# Reading a binder interface on the cold shock-like protein CspA

The target is the bacterial cold shock-like protein CspA, from a family of small proteins known for binding single-stranded nucleic acids. The sequence used here may be one domain of it.

Target sequence: METGVVKWFNDAKGFGFITSDAGGEDLFAHFSEIRSEGFKSLKENQRVSFEVKTSPKGKQAANIQPL

The site combines target strands carrying K7, W8, N10, F15, F17, F28, K59 and Q60 with loops carrying K13, E25, D26, S55, K57 and G58. It is therefore a surface of exposed aromatic rings ringed by lysines, with a small acidic patch at E25 and D26.

The binder is a 94-residue minibinder that meets this site with its first loop, helix 1 and helix 3.

Starting design: QSISAFALEILKEILERLLKLAPGESVEKLAKKVKEAVEEVMKTGEEVTFEIAGQEITLEPKEGYTPNEYVADAMDQLDEKIEELEEERRLLNQ

Predicted starting complex, target first:
Amino acid sequence: METGVVKWFNDAKGFGFITSDAGGEDLFAHFSEIRSEGFKSLKENQRVSFEVKTSPKGKQAANIQPL
Amino acid sequence: QSISAFALEILKEILERLLKLAPGESVEKLAKKVKEAVEEVMKTGEEVTFEIAGQEITLEPKEGYTPNEYVADAMDQLDEKIEELEEERRLLNQ
């Protein structure tokens, strides 16, 4: 589990990027990975916890939870 | 840094929608144009204007932007053009 902040998130397109507290490149964040009730969205500078999922396309944030 | 493969897939979906409204070059060629424009604005630090399916897109250099932010900026502009074209179609079909 890692923590970080939402760099930006586009509600209409359902994706954005997270800057991890651990550093490295920004992580892709898709709305389907947001673990909240109701509308799945993130806000700029929102603190979140997440897991890093690695795939052939690269790394993304998974199991994203608002903190 | 390079453009995220995830972001490129989303860009291609947007371009597919645009091509249904304003047929032209292939999705692959249009995505390449966007990628090249992003590389150019980052390399030169100067504004880049280019055309996608008859729609003019402009990328302004901004501090702190990675390739992903520039692609997202292009996506926002393309979505605006798509909304304009969709509205024109609705008015013509009334």

Nothing here was tested at the bench: the structures, and every effect on binding, are a model's predictions. Each trial edits the current lead, and an edited design replaces that lead only if it is predicted to bind better.

## Trial 1: F6→L/M75→N/D79→I

Would the F6→L/M75→N/D79→I variant bind the target better or worse than the starting design, which is the current lead?

Far worse, by prediction, so the lead stays. In the lead, helix 1's F6 lies against the target's F28, K57, G58 and Q60. On helix 3, M75 covers the target's K13 and F15, and D79 forms a salt bridge with K13. The model finds no reliable placement for the variant, so its new contacts can't be read. Isoleucine has no charge to offer K13, which may contribute, but the three edits can't be separated.

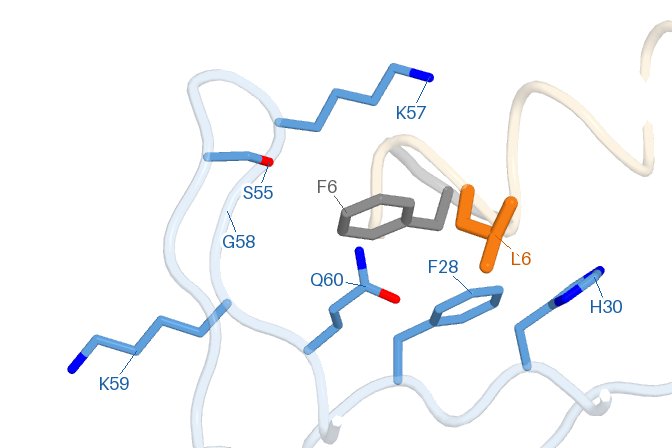
Close-up of F6→L laid onto the earlier design's pose, with the old side chain gray, the new one orange and target residues including F28, K57, G58 and Q60 blue. Each close-up shows one of several predicted models, with close polar atoms joined by dashes; only those that persist from model to model count as bonds in the text.

## Trial 2: D76→N

How would D76→N, on helix 3, change the binder's engagement with the target?

It is predicted to weaken engagement, and the lead is kept. D76 hydrogen-bonds to the target's N10 and forms a salt bridge with its K13; N76 only grazes both. Nearby, the binder's E69 also loses its contacts with the target's K7 and W8. A likely reason is charge: asparagine is neutral and can't pair with a lysine as aspartate does.

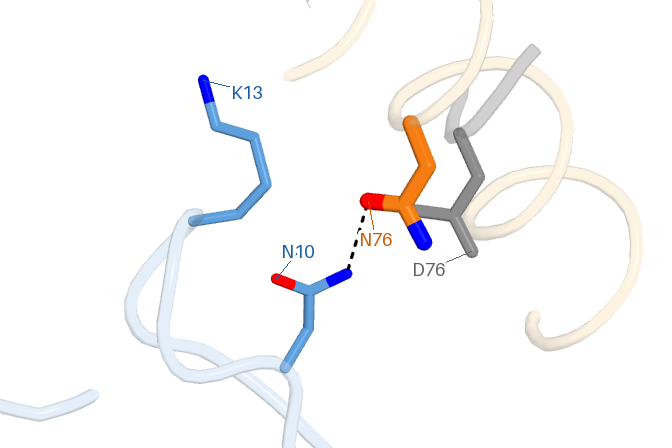
Close-up of D76→N with the target's N10 and K13.

## Trial 3: M75→F

Quick question: does M75→F, on helix 3, make the binder bind the target better?

No, it is predicted to bind far worse, and the lead doesn't change. M75 rests on the target's K13 and F15. With phenylalanine there, the model no longer gives a dependable pose, so no replacement contact can be described. Perhaps the rigid ring fits this spot less easily than methionine's flexible chain.

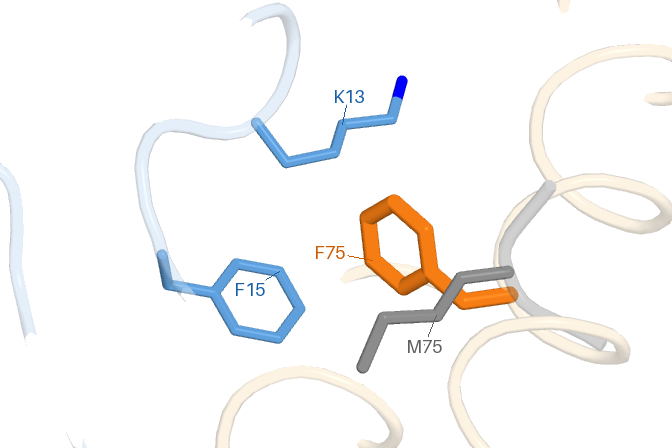
Close-up of M75→F with the target's K13 and F15.

## Trial 4: E9→S/I14→T/D79→E

True or false: relative to the current lead, E9→S/I14→T/D79→E would favor binding to the target.

False; the trio is predicted to disfavor binding, and it is dropped. On helix 1, E9 has a salt bridge with the target's K57, while S9 has only a hydrogen bond. I14 covers the target's K13, but T14 hardly reaches it. On helix 3, E79 keeps D79's salt bridge with K13, yet the binder's M75 and D76 lose their contacts with that lysine. Losing the charge at position 9 may matter, though the trial can't assign blame.

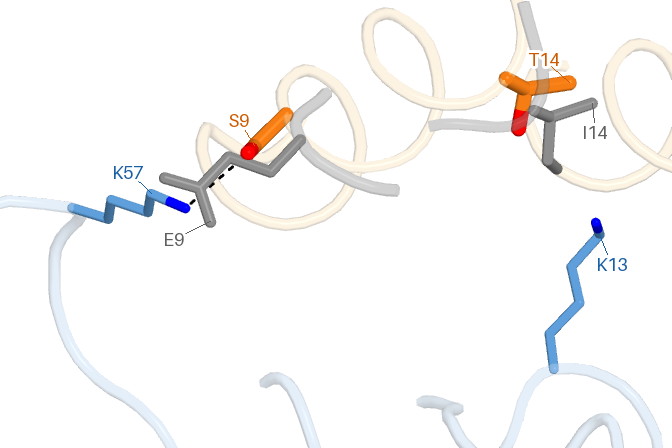
Close-up of E9→S and I14→T with the target's K13 and K57.

## Trial 5: E69→Y

Would the E69→Y variant, changed on helix 3, bind the target better or worse than the current lead?

Worse, the model predicts, so the lead stands. E69 pairs with the target's K7, hydrogen-bonds to W8 and lies against that ring, despite sitting near the like-charged D26. Y69 keeps only the contact with W8. Tyrosine is neutral, so the lost pairing with K7 is a plausible cause.

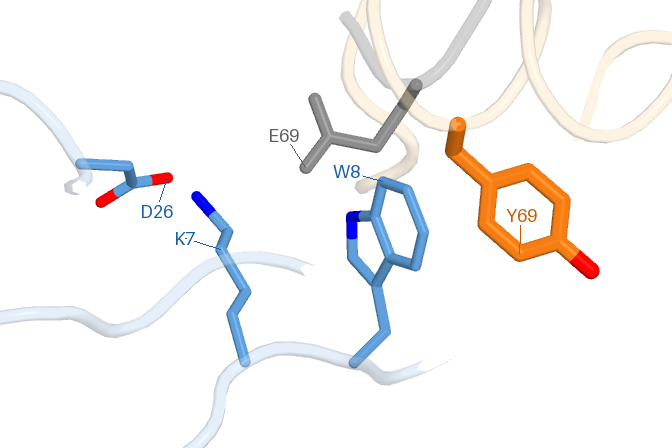
Close-up of E69→Y with the target's K7, W8 and D26.

## Trial 6: N68→H

How would N68→H, also on helix 3, change engagement with the target?

It is predicted to weaken it greatly, and the edit isn't kept. N68 touches the target's F17; H68 touches both F17 and W8. That local gain comes with a loss next door, where the binder's E69 gives up its salt bridge with K7 and its hydrogen bond to W8. Losing that charge pairing may outweigh the extra ring contact.

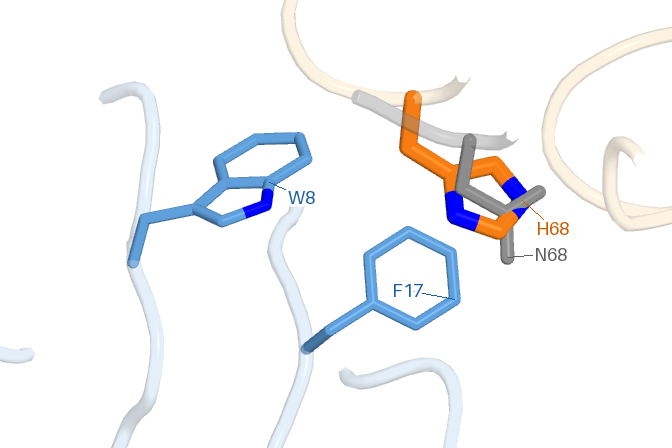
Close-up of N68→H with the target's W8 and F17.

## Trial 7: E9→D

Quick question: does E9→D, on helix 1, make the binder bind the target better?

Yes, predicted binding goes up by a large margin, and this design becomes the current lead. Aspartate keeps the negative charge and the salt bridge with the target's K57, but the shorter side chain no longer lies along that lysine. The listed contacts therefore don't explain the size of the gain.

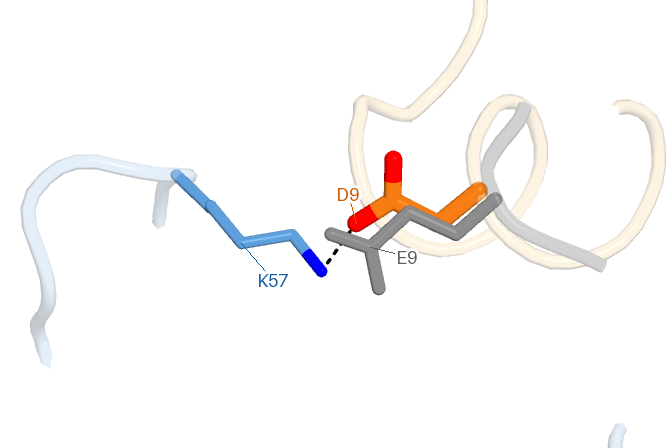
Close-up of E9→D with the target's K57.

## Trial 8: A5→L/F6→Y/N68→A

True or false: relative to the current lead, A5→L/F6→Y/N68→A would favor binding.

False; it is predicted to disfavor binding strongly, and the lead remains. L5 still touches the target's K57, and A68 still touches F17. Y6 keeps all of F6's contacts and adds hydrogen bonds to S55 and to the backbone of G58. Elsewhere, the binder's E69 loses its salt bridge with the target's K7, which may be part of the cost. The trial doesn't show which edit is responsible.

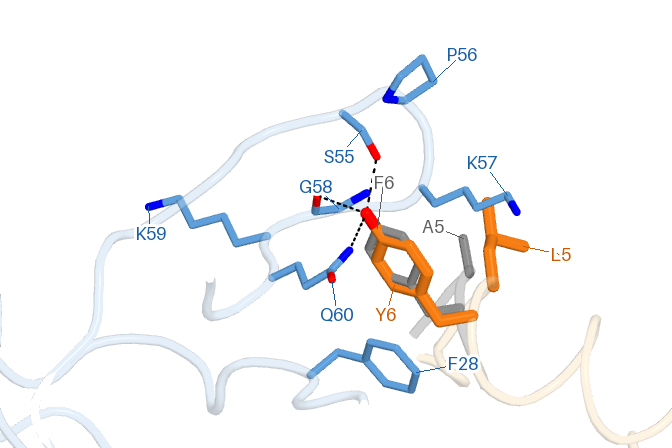
Close-up of A5→L and F6→Y with target residues including F28, S55, K57 and G58.

## Trial 9: D9→Q/E69→F/A72→I

Would the D9→Q/E69→F/A72→I variant bind better or worse than the current lead?

Far worse, by prediction, and it goes no further. The lead's D9 pairs with the target's K57, E69 pairs with K7, and A72, on helix 3, sits against W8. The variant has no trustworthy pose to compare. Two of the edits remove negative charges that face lysines, a plausible but unisolated cause.

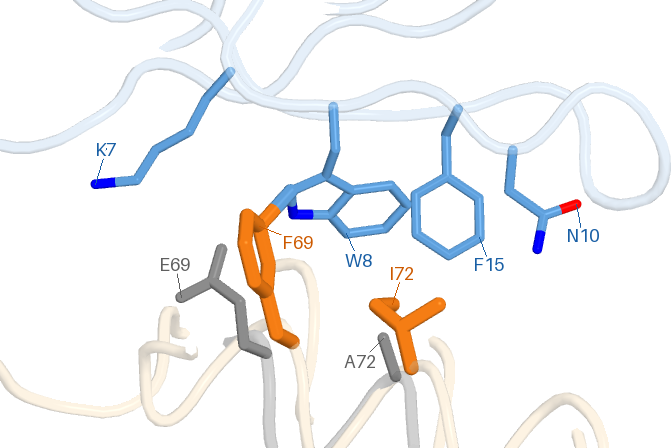
Close-up of E69→F and A72→I with the target's K7, W8, N10 and F15.

## Trial 10: I10→N

How would I10→N, on helix 1, change the binder's engagement with the target?

It is predicted to weaken engagement severely, so the lead holds. I10 lies against two target rings, F15 and F28; N10 of the binder keeps F15 but loses F28. A polar amide is probably a poor substitute for a greasy side chain between aromatics.

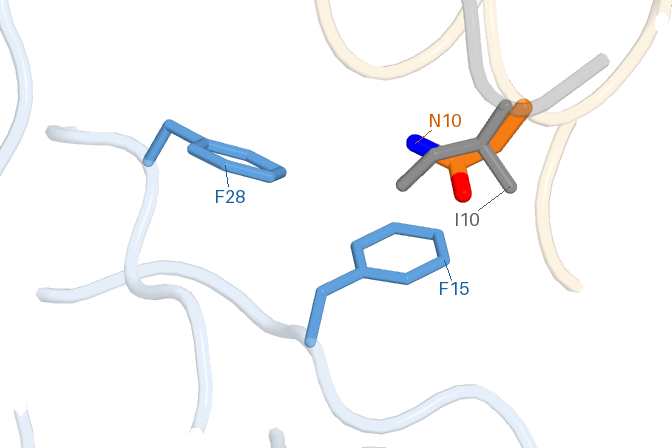
Close-up of I10→N with the target's F15 and F28.

## Trial 11: F6→E/I10→R/D76→F

Quick question: does F6→E/I10→R/D76→F make the binder bind better?

No, it is predicted to bind far worse, and the lead is unchanged. F6 and I10 cover the target's F28, and I10 also meets F15, while D76 forms a salt bridge with K13. The model can't place the variant with confidence. The set puts charges where apolar groups sat and a ring where a charge sat, a likely mismatch, but no single edit can be blamed.

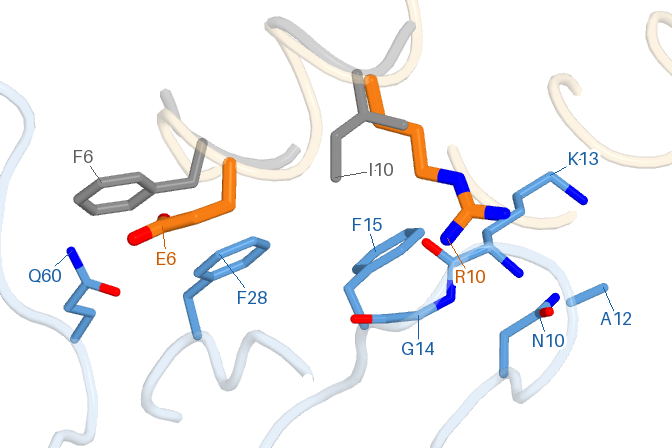
Close-up of F6→E and I10→R laid onto the earlier design's pose, with target residues including K13, F15, F28 and Q60.

## Trial 12: Q1→E/I14→V/N68→Y

True or false: relative to the current lead, Q1→E/I14→V/N68→Y would favor binding.

False; the prediction is much weaker binding, and the lead survives. In the lead, Q1 in the first loop touches the target's E25, I14 covers K13, and N68 meets F17. No firm pose emerges for the variant. Q1→E would bring a negative charge toward the acidic E25, which may hurt, though the three edits arrive together.

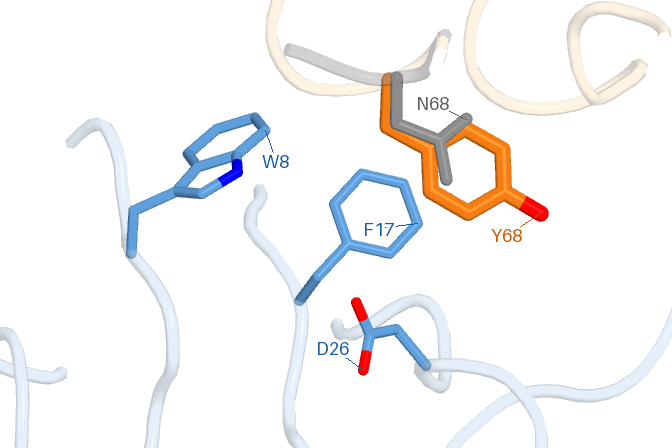
Close-up of N68→Y with the target's W8, F17 and D26.

## Trial 13: I14→T/A72→N/D76→N

Would the I14→T/A72→N/D76→N variant bind better or worse than the current lead?

Better, the model predicts, and it becomes the current lead. T14 hydrogen-bonds to the target's K13. N72 stays against W8 and adds contact and a hydrogen bond with the target's N10. N76 gives up D76's salt bridge with K13 but hydrogen-bonds to N10. The binder's I10 also gains contact with K13, although R17 now sits near that like-charged lysine. Polar side chains probably suit polar N10. Since D76→N alone did worse in the starting design, its effect may depend on its surroundings.

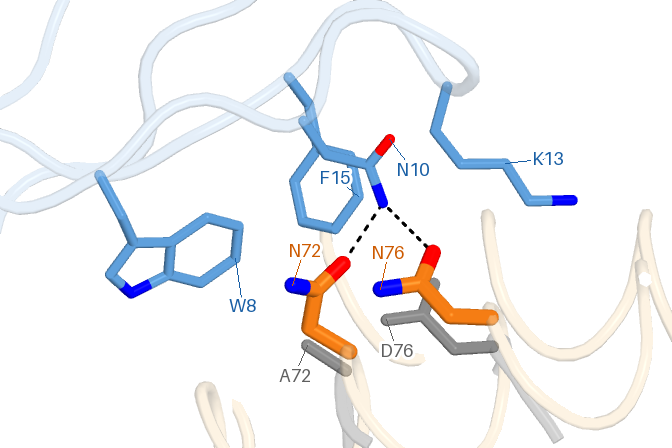
Close-up of A72→N and D76→N with the target's W8, N10, K13 and F15.

## Trial 14: F6→E

How would F6→E, on helix 1, change engagement with the target?

It is predicted to weaken it, so the lead stays in place. E6 still touches the target's F28 and K57 but loses G58 and Q60. A charged side chain is likely a poorer partner for F28 than an aromatic ring.

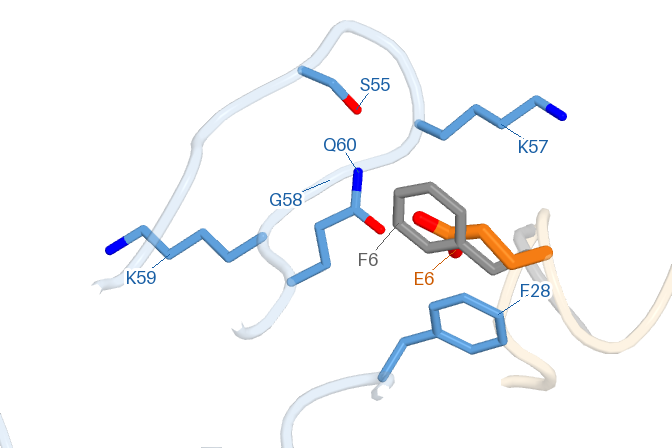
Close-up of F6→E with target residues including F28, K57, G58 and Q60.

## Trial 15: F6→Y/I10→K/E69→D

Quick question: does F6→Y/I10→K/E69→D make the binder bind better?

No, it is predicted to bind far worse, and the lead is retained. Y6 keeps F6's contacts and adds a hydrogen bond to the target's S55. D69 keeps the salt bridge with K7 and the hydrogen bond to W8, but no longer lies against W8. K10 holds on to F15 while losing K13 and F28. A positive charge near K13 and the aromatics is a plausible problem, though not an isolated one.

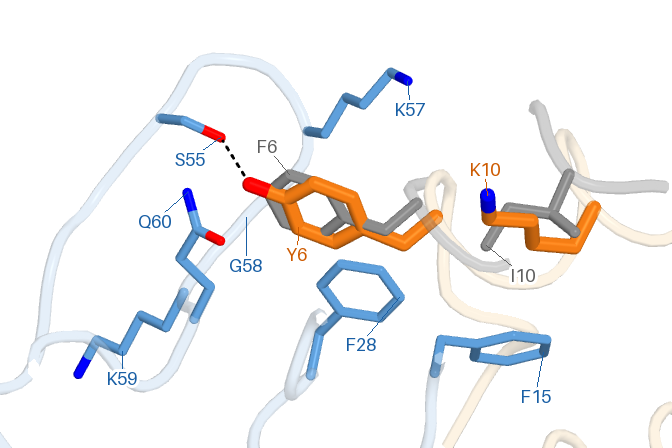
Close-up of F6→Y and I10→K with target residues including F15, F28, S55 and K57.

## Trial 16: D73→S

True or false: relative to the current lead, D73→S would favor binding.

False; predicted binding is about the same, and the edit isn't carried forward. Neither D73 nor S73, on helix 3, has a steady contact with the target, which fits the flat result. Small shifts occur elsewhere: the backbone of the binder's G64 hydrogen-bonds to the target's K7, E69 gains contact with K7, and N72 loses some contact with N10.

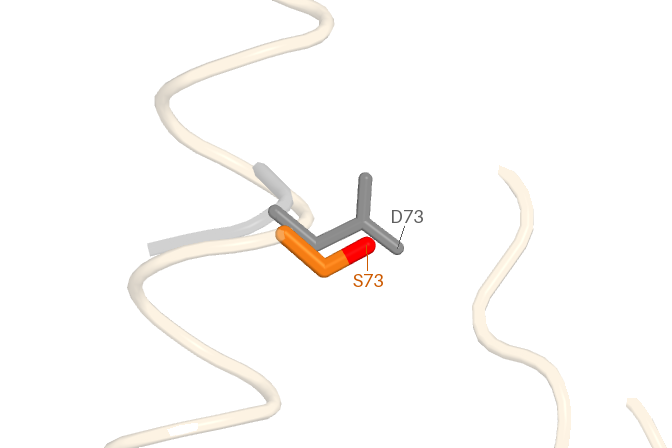
Close-up of D73→S, with no target residue close enough to be drawn.

## The design that leads at the end

The best design overall is the one from trial 13. It carries E9→D, I14→T, A72→N and D76→N, and is predicted to bind far better than the starting design, with a confidently modelled interface.

Final design: QSISAFALDILKETLERLLKLAPGESVEKLAKKVKEAVEEVMKTGEEVTFEIAGQEITLEPKEGYTPNEYVNDAMNQLDEKIEELEEERRLLNQ

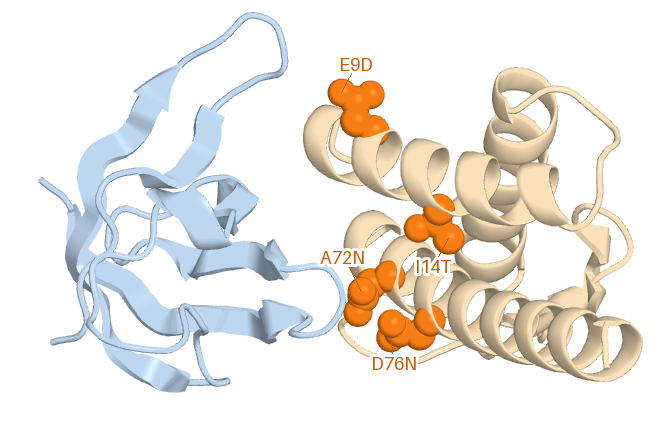
The whole final complex, with the target pale blue, the binder pale orange and the side chains that differ from the start shown as orange spheres.

## What this target wants from a binder

The predictions favor an apolar core on helix 1. F6 and I10 cover the target's F15 and F28, and a glutamate at 6 or an asparagine at 10 is costly even alone. Tyrosine at 6 keeps the contacts but was tried only in losing combinations, so it remains unresolved.

Around that core, they favor negative charge facing lysines: aspartate at 9 for K57, and glutamate at 69 for K7 and W8. At 79, an acid can pair with K13, but no trial tests that position alone.

On helix 3, methionine at 75 and asparagine at 68 are favored over the single replacements tried, phenylalanine and histidine. Threonine at 14 and asparagines at 72 and 76 look good together, reaching K13 and N10, but their separate shares are unknown. Position 73 appears tolerant, at least of serine.

What to avoid, on these predictions, is polar or charged groups against the aromatics, neutral groups in place of the acids at 9 and 69, and judging an edit only by its own new contacts: several designs gained a local contact and still fared worse.